Reshaping a minibinder against an archease domain

The target is an archease domain-containing protein from an unclassified Nitrospirota bacterium: MKHHIKPYEIMNHTADLAVRVRGKTLANLFENAAFTLFDNMAAMQNVQEKCEEKILVEGMDIQELMVNWLNHFLYIRDTRYMIFKRFEIQDMSRTFLEAAAWGEAYQPGRHEWLTDIKAATYHNLRIEEHAGVWTAEILLDI

The starting design is a helical minibinder of 64 residues: SEEERGHELWLDMIAALYESMSLEGMVAIYKAAREKGGSREFIVNFFERVLEEDDFKEFLEAVQ

In silico complex, binder last:
Amino acid sequence: MKHHIKPYEIMNHTADLAVRVRGKTLANLFENAAFTLFDNMAAMQNVQEKCEEKILVEGMDIQELMVNWLNHFLYIRDTRYMIFKRFEIQDMSRTFLEAAAWGEAYQPGRHEWLTDIKAATYHNLRIEEHAGVWTAEILLDI
Amino acid sequence: SEEERGHELWLDMIAALYESMSLEGMVAIYKAAREKGGSREFIVNFFERVLEEDDFKEFLEAVQ
Repeated sequence: MKHHIKPYEIMNHTADLAVRVRGKTLANLFENAAFTLFDNMAAMQNVQEKCEEKILVEGMDIQELMVNWLNHFLYIRDTRYMIFKRFEIQDMSRTFLEAAAWGEAYQPGRHEWLTDIKAATYHNLRIEEHAGVWTAEILLDI
Repeated sequence: SEEERGHELWLDMIAALYESMSLEGMVAIYKAAREKGGSREFIVNFFERVLEEDDFKEFLEAVQ
């Protein structure tokens, strides 16, 4: 049996998209949250890890850091049409992160946009650690 | 509340799964959650949402 825990699940997809994300470390939680964002926005099957993007994000607490992290990717999507597939947190505290992301620019005929996510929000945002496992519940505006 | 107990049981199960992702470990998680008052339906739904389809089918057969 393959031993794989899915990085996220959809809690609700009605007027907004609510997701529950998990990770074995805080860094892994953030990596999986970014994956969740793009896995819902684009079909991942045809996305190649051709280009590396370096990312620096700050926040006043872990909640702001998460929201700024996800909205930073939405900004890059909107300005440079990037689709990212793999994420690595390279350094992190509760108020700062340094990361790399890999993907490529959108190519008509090759890539398919799915859900249009407008923003990550603070609404019902929940980030907690339980018995060594991190979880986040995030509402994405669609 | 019932919602809070469900949330706590879910968190207990995900933490236990990260510690042991073998079929035997999953069956042990199922049994422990039942002893804590979790319904079969709640526990099966947890595994359905967190495992890939083939792994879930193998688990489901083991806890019939």

The site spans target strands carrying Glu9, Arg20, Arg22, Arg126, Glu128, His130, Val133 and Thr135, plus loop residues including His3, His4, Ile5, Lys6 and Lys24. Every structure and effect on binding here is a computational prediction, with nothing measured. Each mutant is built on the current lead, the best design so far, and compared with it.

V50M changes a valine in the binder's third helix that rests against the target's Arg22 and forms a backbone hydrogen bond with Lys6. In simulations of the complex, this mutant is predicted to bind far less favorably than the starting design. Methionine keeps both contacts, but the binder's Ile14 shifts from the target's Arg22 to Val133, so the longer side chain may disturb nearby packing.

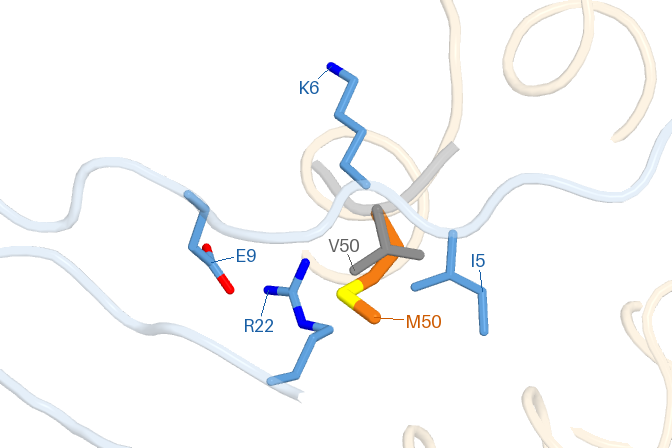
V50M near the target's Lys6 and Arg22, with the old side chain gray, the new one orange and target residues blue. Dashes in these pictures mark polar contacts in a single prediction; a bond that most other predictions lack is treated as absent in the text.

E52R reverses the charge of a binder loop residue lying against the target's Lys6. Next to the current lead, the mutant is predicted to bind worse. Arginine moves over to the target's His4, and despite new hydrogen bonds elsewhere, a positive charge probably suits the lysine's neighborhood poorly.

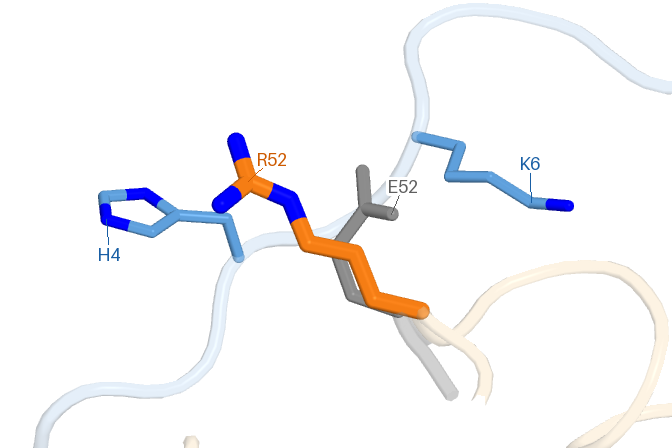
E52R beside the target's His4 and Lys6.

L11Y+Y18L+L51V alters the binder's Leu11, which sits on the target's His130 and Thr135; Tyr18, which meets Ile5, Lys24 and Val133; and Leu51, which grazes His4 and Lys6. The modelled interaction is severely undermined, and no reliable binding arrangement emerges. Resizing two packing residues on the first helix may spoil its fit, though the substitutions cannot be judged separately.

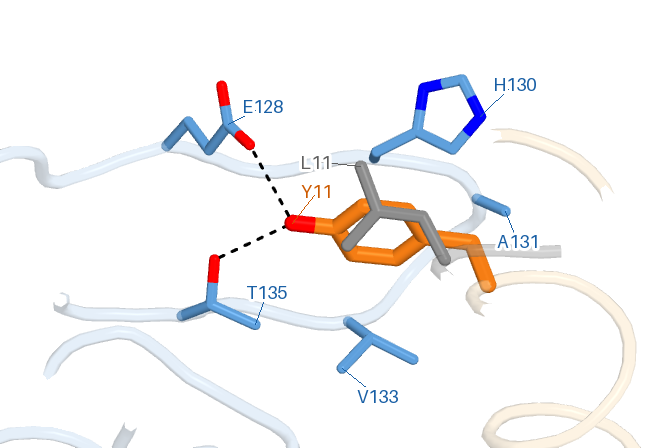
L11Y near the target's His130 and Thr135.

Y18Q+M21Y+V50S replaces the binder's Tyr18 and Val50 along with Met21, a loop residue touching the target's His3 and Ile5. The combination greatly weakens predicted binding, leaving the binder's placement uncertain. Polar glutamine and serine plausibly give up useful nonpolar packing, while tyrosine may crowd the loop.

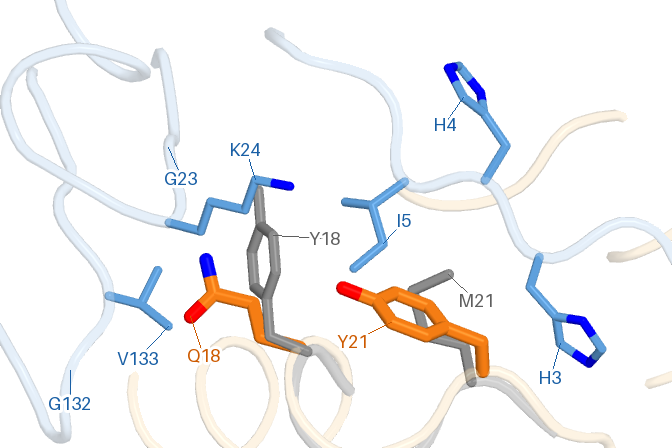
Y18Q and M21Y, overlaid on the earlier design's pose, near the target's His3, Ile5, Lys24 and Val133.

D12N+E52D changes the binder's Asp12, which hydrogen bonds to the target's His130, and Glu52, the neighbor of the target's Lys6. With this pair, binding appears diminished in the model. Asn12 keeps the hydrogen bond, while the shorter Asp52 only brushes the target's His4 and Lys6. Lost reach at 52 or lost charge at 12 could be responsible.

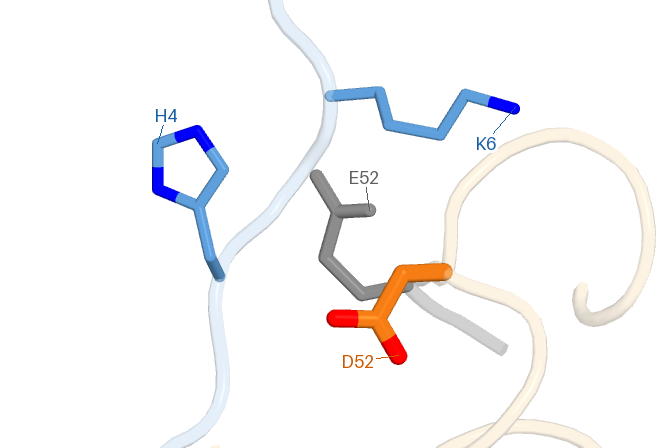
E52D beside the target's His4 and Lys6.

W10M+M21L swaps the binder's Trp10, which lies on the target's Glu9 and Arg20, and Met21, which packs against His3 and Ile5 and makes a backbone hydrogen bond to His3. This mutant is predicted to perform better and becomes the current lead. Met10 retains only the Arg20 contact, while Leu21 loses the hydrogen bond but touches the target's His3, His4 and Ile5. Branched leucine may fit that loop more snugly, although either substitution could supply the gain.

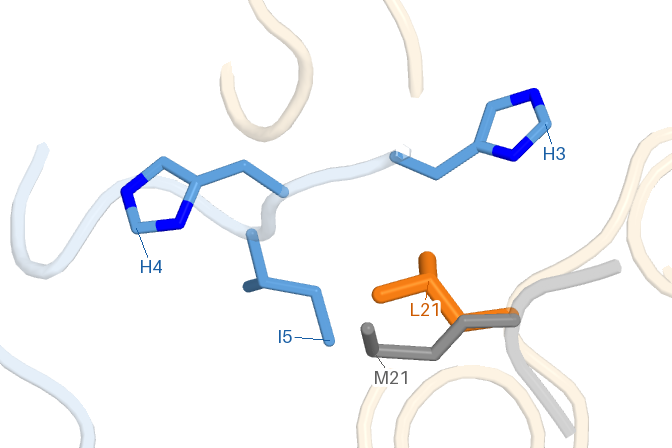
M21L against the target's His3, His4 and Ile5.

D12L+R49N replaces the binder's Asp12, partner of the target's His130, and Arg49, which forms a salt bridge with the target's Glu9 and a hydrogen bond to the Ile10 backbone while sitting near the like-charged Arg20. The simulated mutant is expected to bind far less favorably, with no dependable pose. Leucine's side chain cannot hydrogen bond to His130, which is one possible cause.

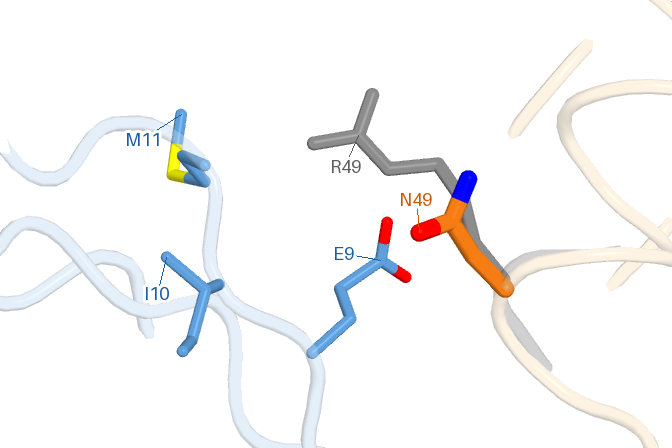
R49N, overlaid on the earlier design's pose, near the target's Glu9, Ile10 and Met11.

L21K+R49N+V50M changes the binder residues facing the target's His3 to Ile5 loop, Glu9 and Arg22, respectively. Next to the current lead, it is expected to bind worse. Asn49 hydrogen bonds to the target's Glu9 and Met50 keeps the valine's contacts, but Lys21 merely skims the target's Met1 and Lys2. Lost loop packing and the previously unfavorable methionine are both suspects.

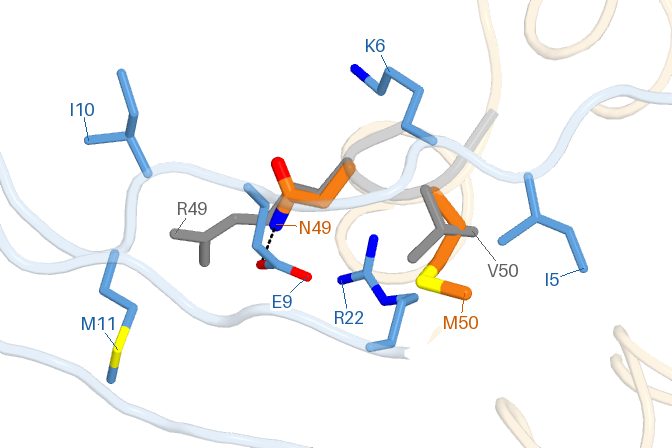
R49N and V50M near the target's Lys6, Glu9, Ile10 and Arg22.

S22V+R49Q alters the binder's Ser22, barely in contact with the target's His3, and Arg49, the partner of the target's Glu9. The computed interaction is badly undermined, and the binder finds no convincing position. Valine may strain the binder's loop, or glutamine may fit poorly at 49; the contacts cannot settle it.

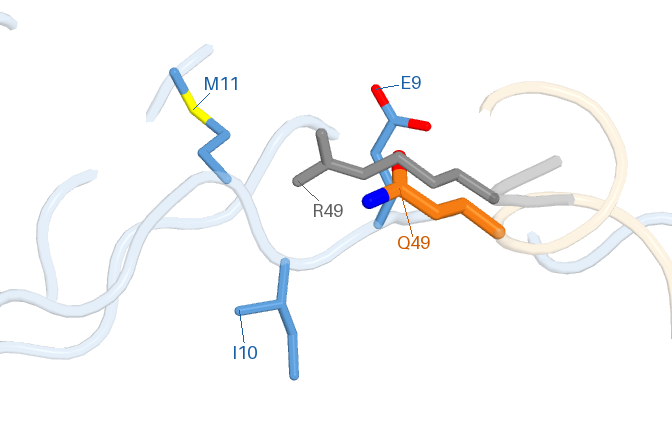
R49Q near the target's Glu9, Ile10 and Met11.

L11A+D12G trims both binder side chains that meet the target's His130. This sharply weakens predicted binding, and the docking becomes unreliable. The pair probably sacrifices packing and a hydrogen bond together, and glycine may also loosen the helix.

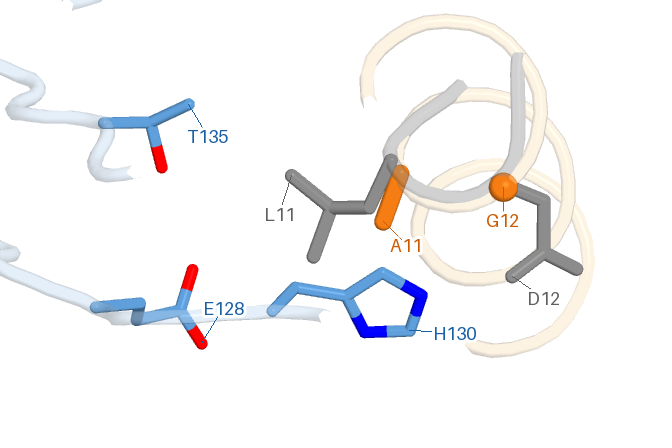
L11A and D12G, overlaid on the earlier design's pose, near the target's Glu128, His130 and Thr135.

L11N+S22N+E58L replaces the binder's Leu11, on the target's His130 and Thr135, plus Ser22 and Glu58, which only graze the target's N-terminal end. Modelled binding appears greatly diminished, without a trustworthy pose. Mutants with larger, smaller and polar residues at 11 have all fared badly, suggesting that leucine fits well, though each carries other substitutions.

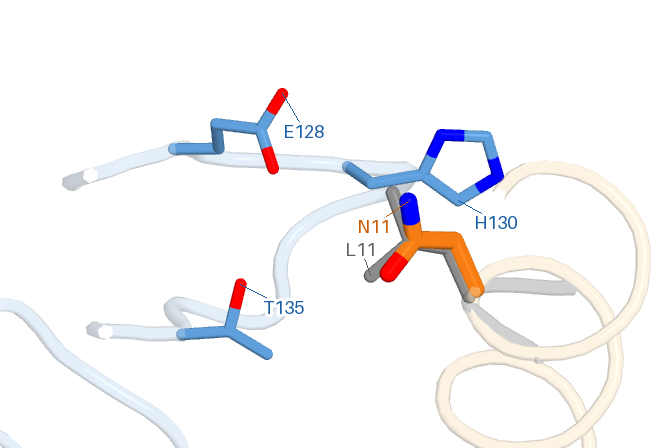
L11N, overlaid on the earlier design's pose, near the target's Glu128, His130 and Thr135.

V50M returns alone, now on the W10M+M21L background, where the binder's Val50 still meets the target's Lys6 and Arg22. It is predicted to perform worse than the current lead. Methionine again preserves those contacts, but the binder's Arg49 loses its hydrogen bond to the target's Ile10 backbone. As before, the extra length seems to unsettle neighbors.

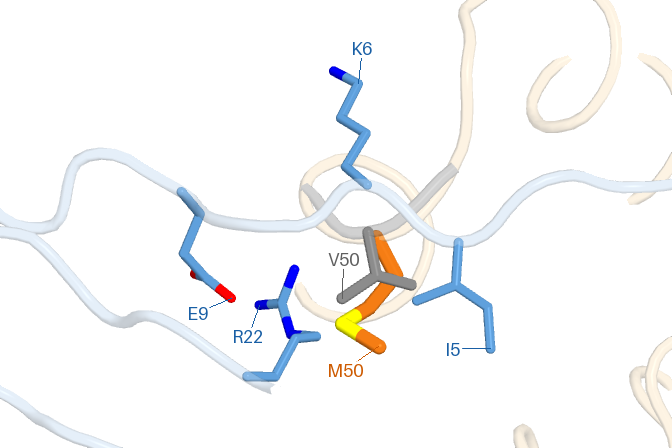
V50M near the target's Ile5, Lys6, Glu9 and Arg22.

R49N, on its own, replaces the binder arginine that engages the target's Glu9 and Ile10 close to Arg20. In simulations, this mutant is predicted to bind more favorably, and it becomes the current lead. Asn49 still rests on the target's Glu9, without the salt bridge or the hydrogen bond to Ile10. Relief of repulsion from Arg20 may outweigh those losses, and the earlier setbacks involving R49N probably stem from its companions. Glutamine also removes the charge, so its mutant's poor showing may reflect its length or S22V.

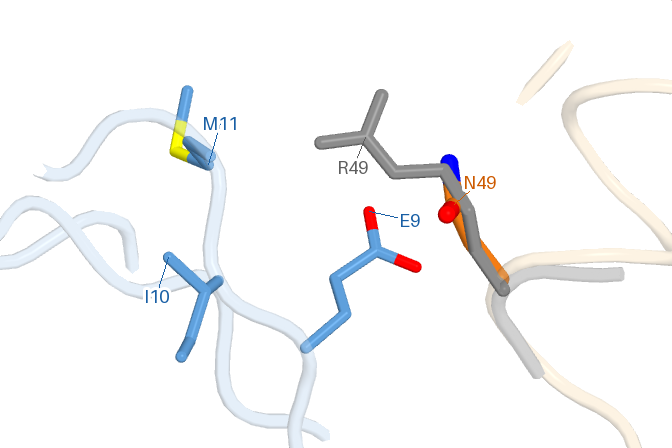
R49N near the target's Glu9, Ile10 and Met11.

I14Q+L21W changes the binder's Ile14, against the target's Arg22, and Leu21, against His3, His4 and Ile5. The mutant is expected to bind far worse, and its position is unresolved. Glutamine may pack poorly on the nonpolar stem of Arg22, and tryptophan may be too bulky for the loop.

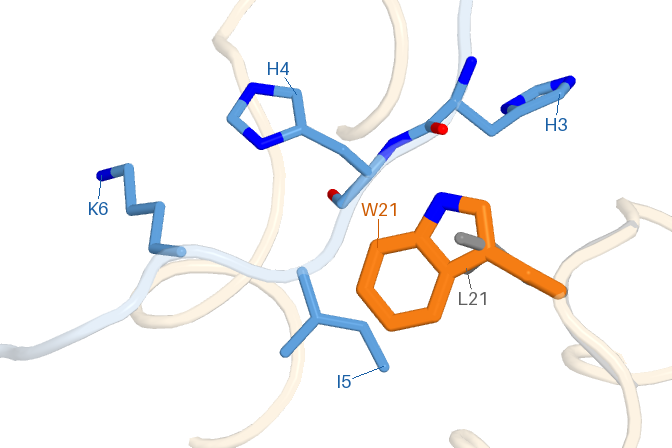
L21W, overlaid on the earlier design's pose, near the target's His3, His4, Ile5 and Lys6.

Y18L+E58K replaces the binder's Tyr18, spanning the target's Ile5, Lys24 and Val133, and Glu58, which touches the target's Met1. The predicted interaction is heavily undermined, with no credible arrangement. Leucine may be too small to cover the tyrosine's patch, though the charge reversal at 58 could contribute.

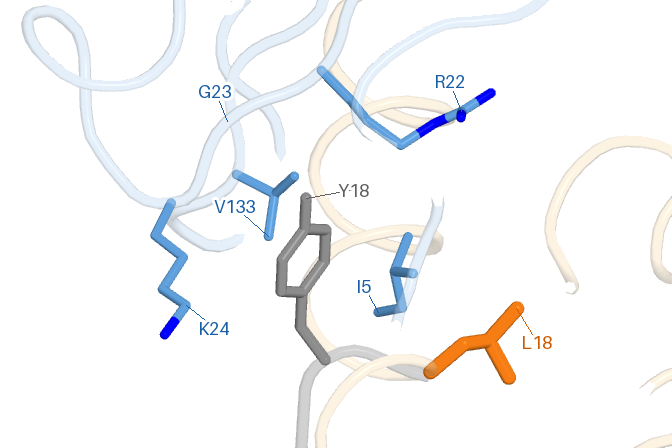
Y18L, overlaid on the earlier design's pose, near the target's Ile5, Lys24 and Val133.

I43V shortens a residue in the binder's third helix that has no lasting target contact. It leaves predicted binding essentially unchanged and is not carried forward. Valine also stays clear of the target, which likely explains the indifference.

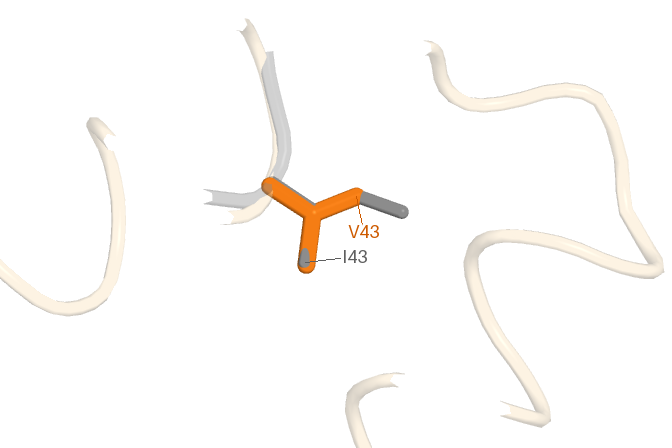
I43V, with no target residue close enough to be drawn.

I14L+S20N+S22T changes the binder's Ile14, on the target's Arg22, and two loop serines that make no steady target contact in the current lead. Binding appears enhanced in the model, and this mutant takes the lead. Leu14 reaches the target's Val133 as well as Arg22, Thr22 brushes His3, and Asn20 stays clear. The binder's Asn49 also gains a hydrogen bond to the target's Glu9. Broader packing at 14 is a plausible reason, but no substitution is isolated.

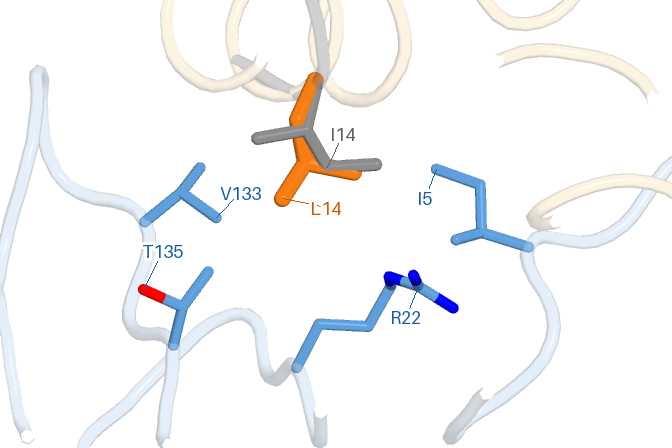
I14L near the target's Ile5, Arg22, Val133 and Thr135.

The best design overall carries W10M+I14L+S20N+M21L+S22T+R49N and is predicted to bind far better than the start, with a confidently modelled interface: SEEERGHELMLDMLAALYENLTLEGMVAIYKAAREKGGSREFIVNFFENVLEEDDFKEFLEAVQ

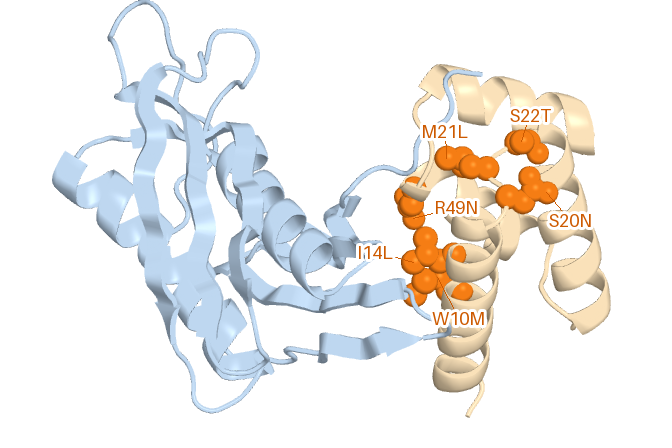
The final complex, with the target pale blue, the binder pale orange and side chains that differ from the start as orange spheres.

For this target, the predictions favor a helix that lays nonpolar side chains across the strands and adjoining loops: binder Met10 on the target's Arg20, Leu11 on His130 and Thr135, Leu14 on Arg22 and Val133, Leu17 on Ile5, and aromatic Tyr18 across Ile5, Lys24 and Val133. Hydrogen bonds accompany that packing, from the binder's His7 to the target's Arg126 and Glu128, and from Asp12 to His130.

Elsewhere, they favor a medium-sized nonpolar residue at binder position 21 against the target's His3 to Ile5 loop, a short neutral asparagine at 49 beside Glu9, compact valine at 50 against Arg22, and glutamate at 52 near Lys6. They disfavor methionine at 50 and arginine at 49 or 52. Less certainly, because the evidence comes from combined substitutions, they argue against replacing Leu11 or Tyr18, losing the hydrogen bond at 12, making 14 polar, or putting a charged or bulky aromatic residue at 21.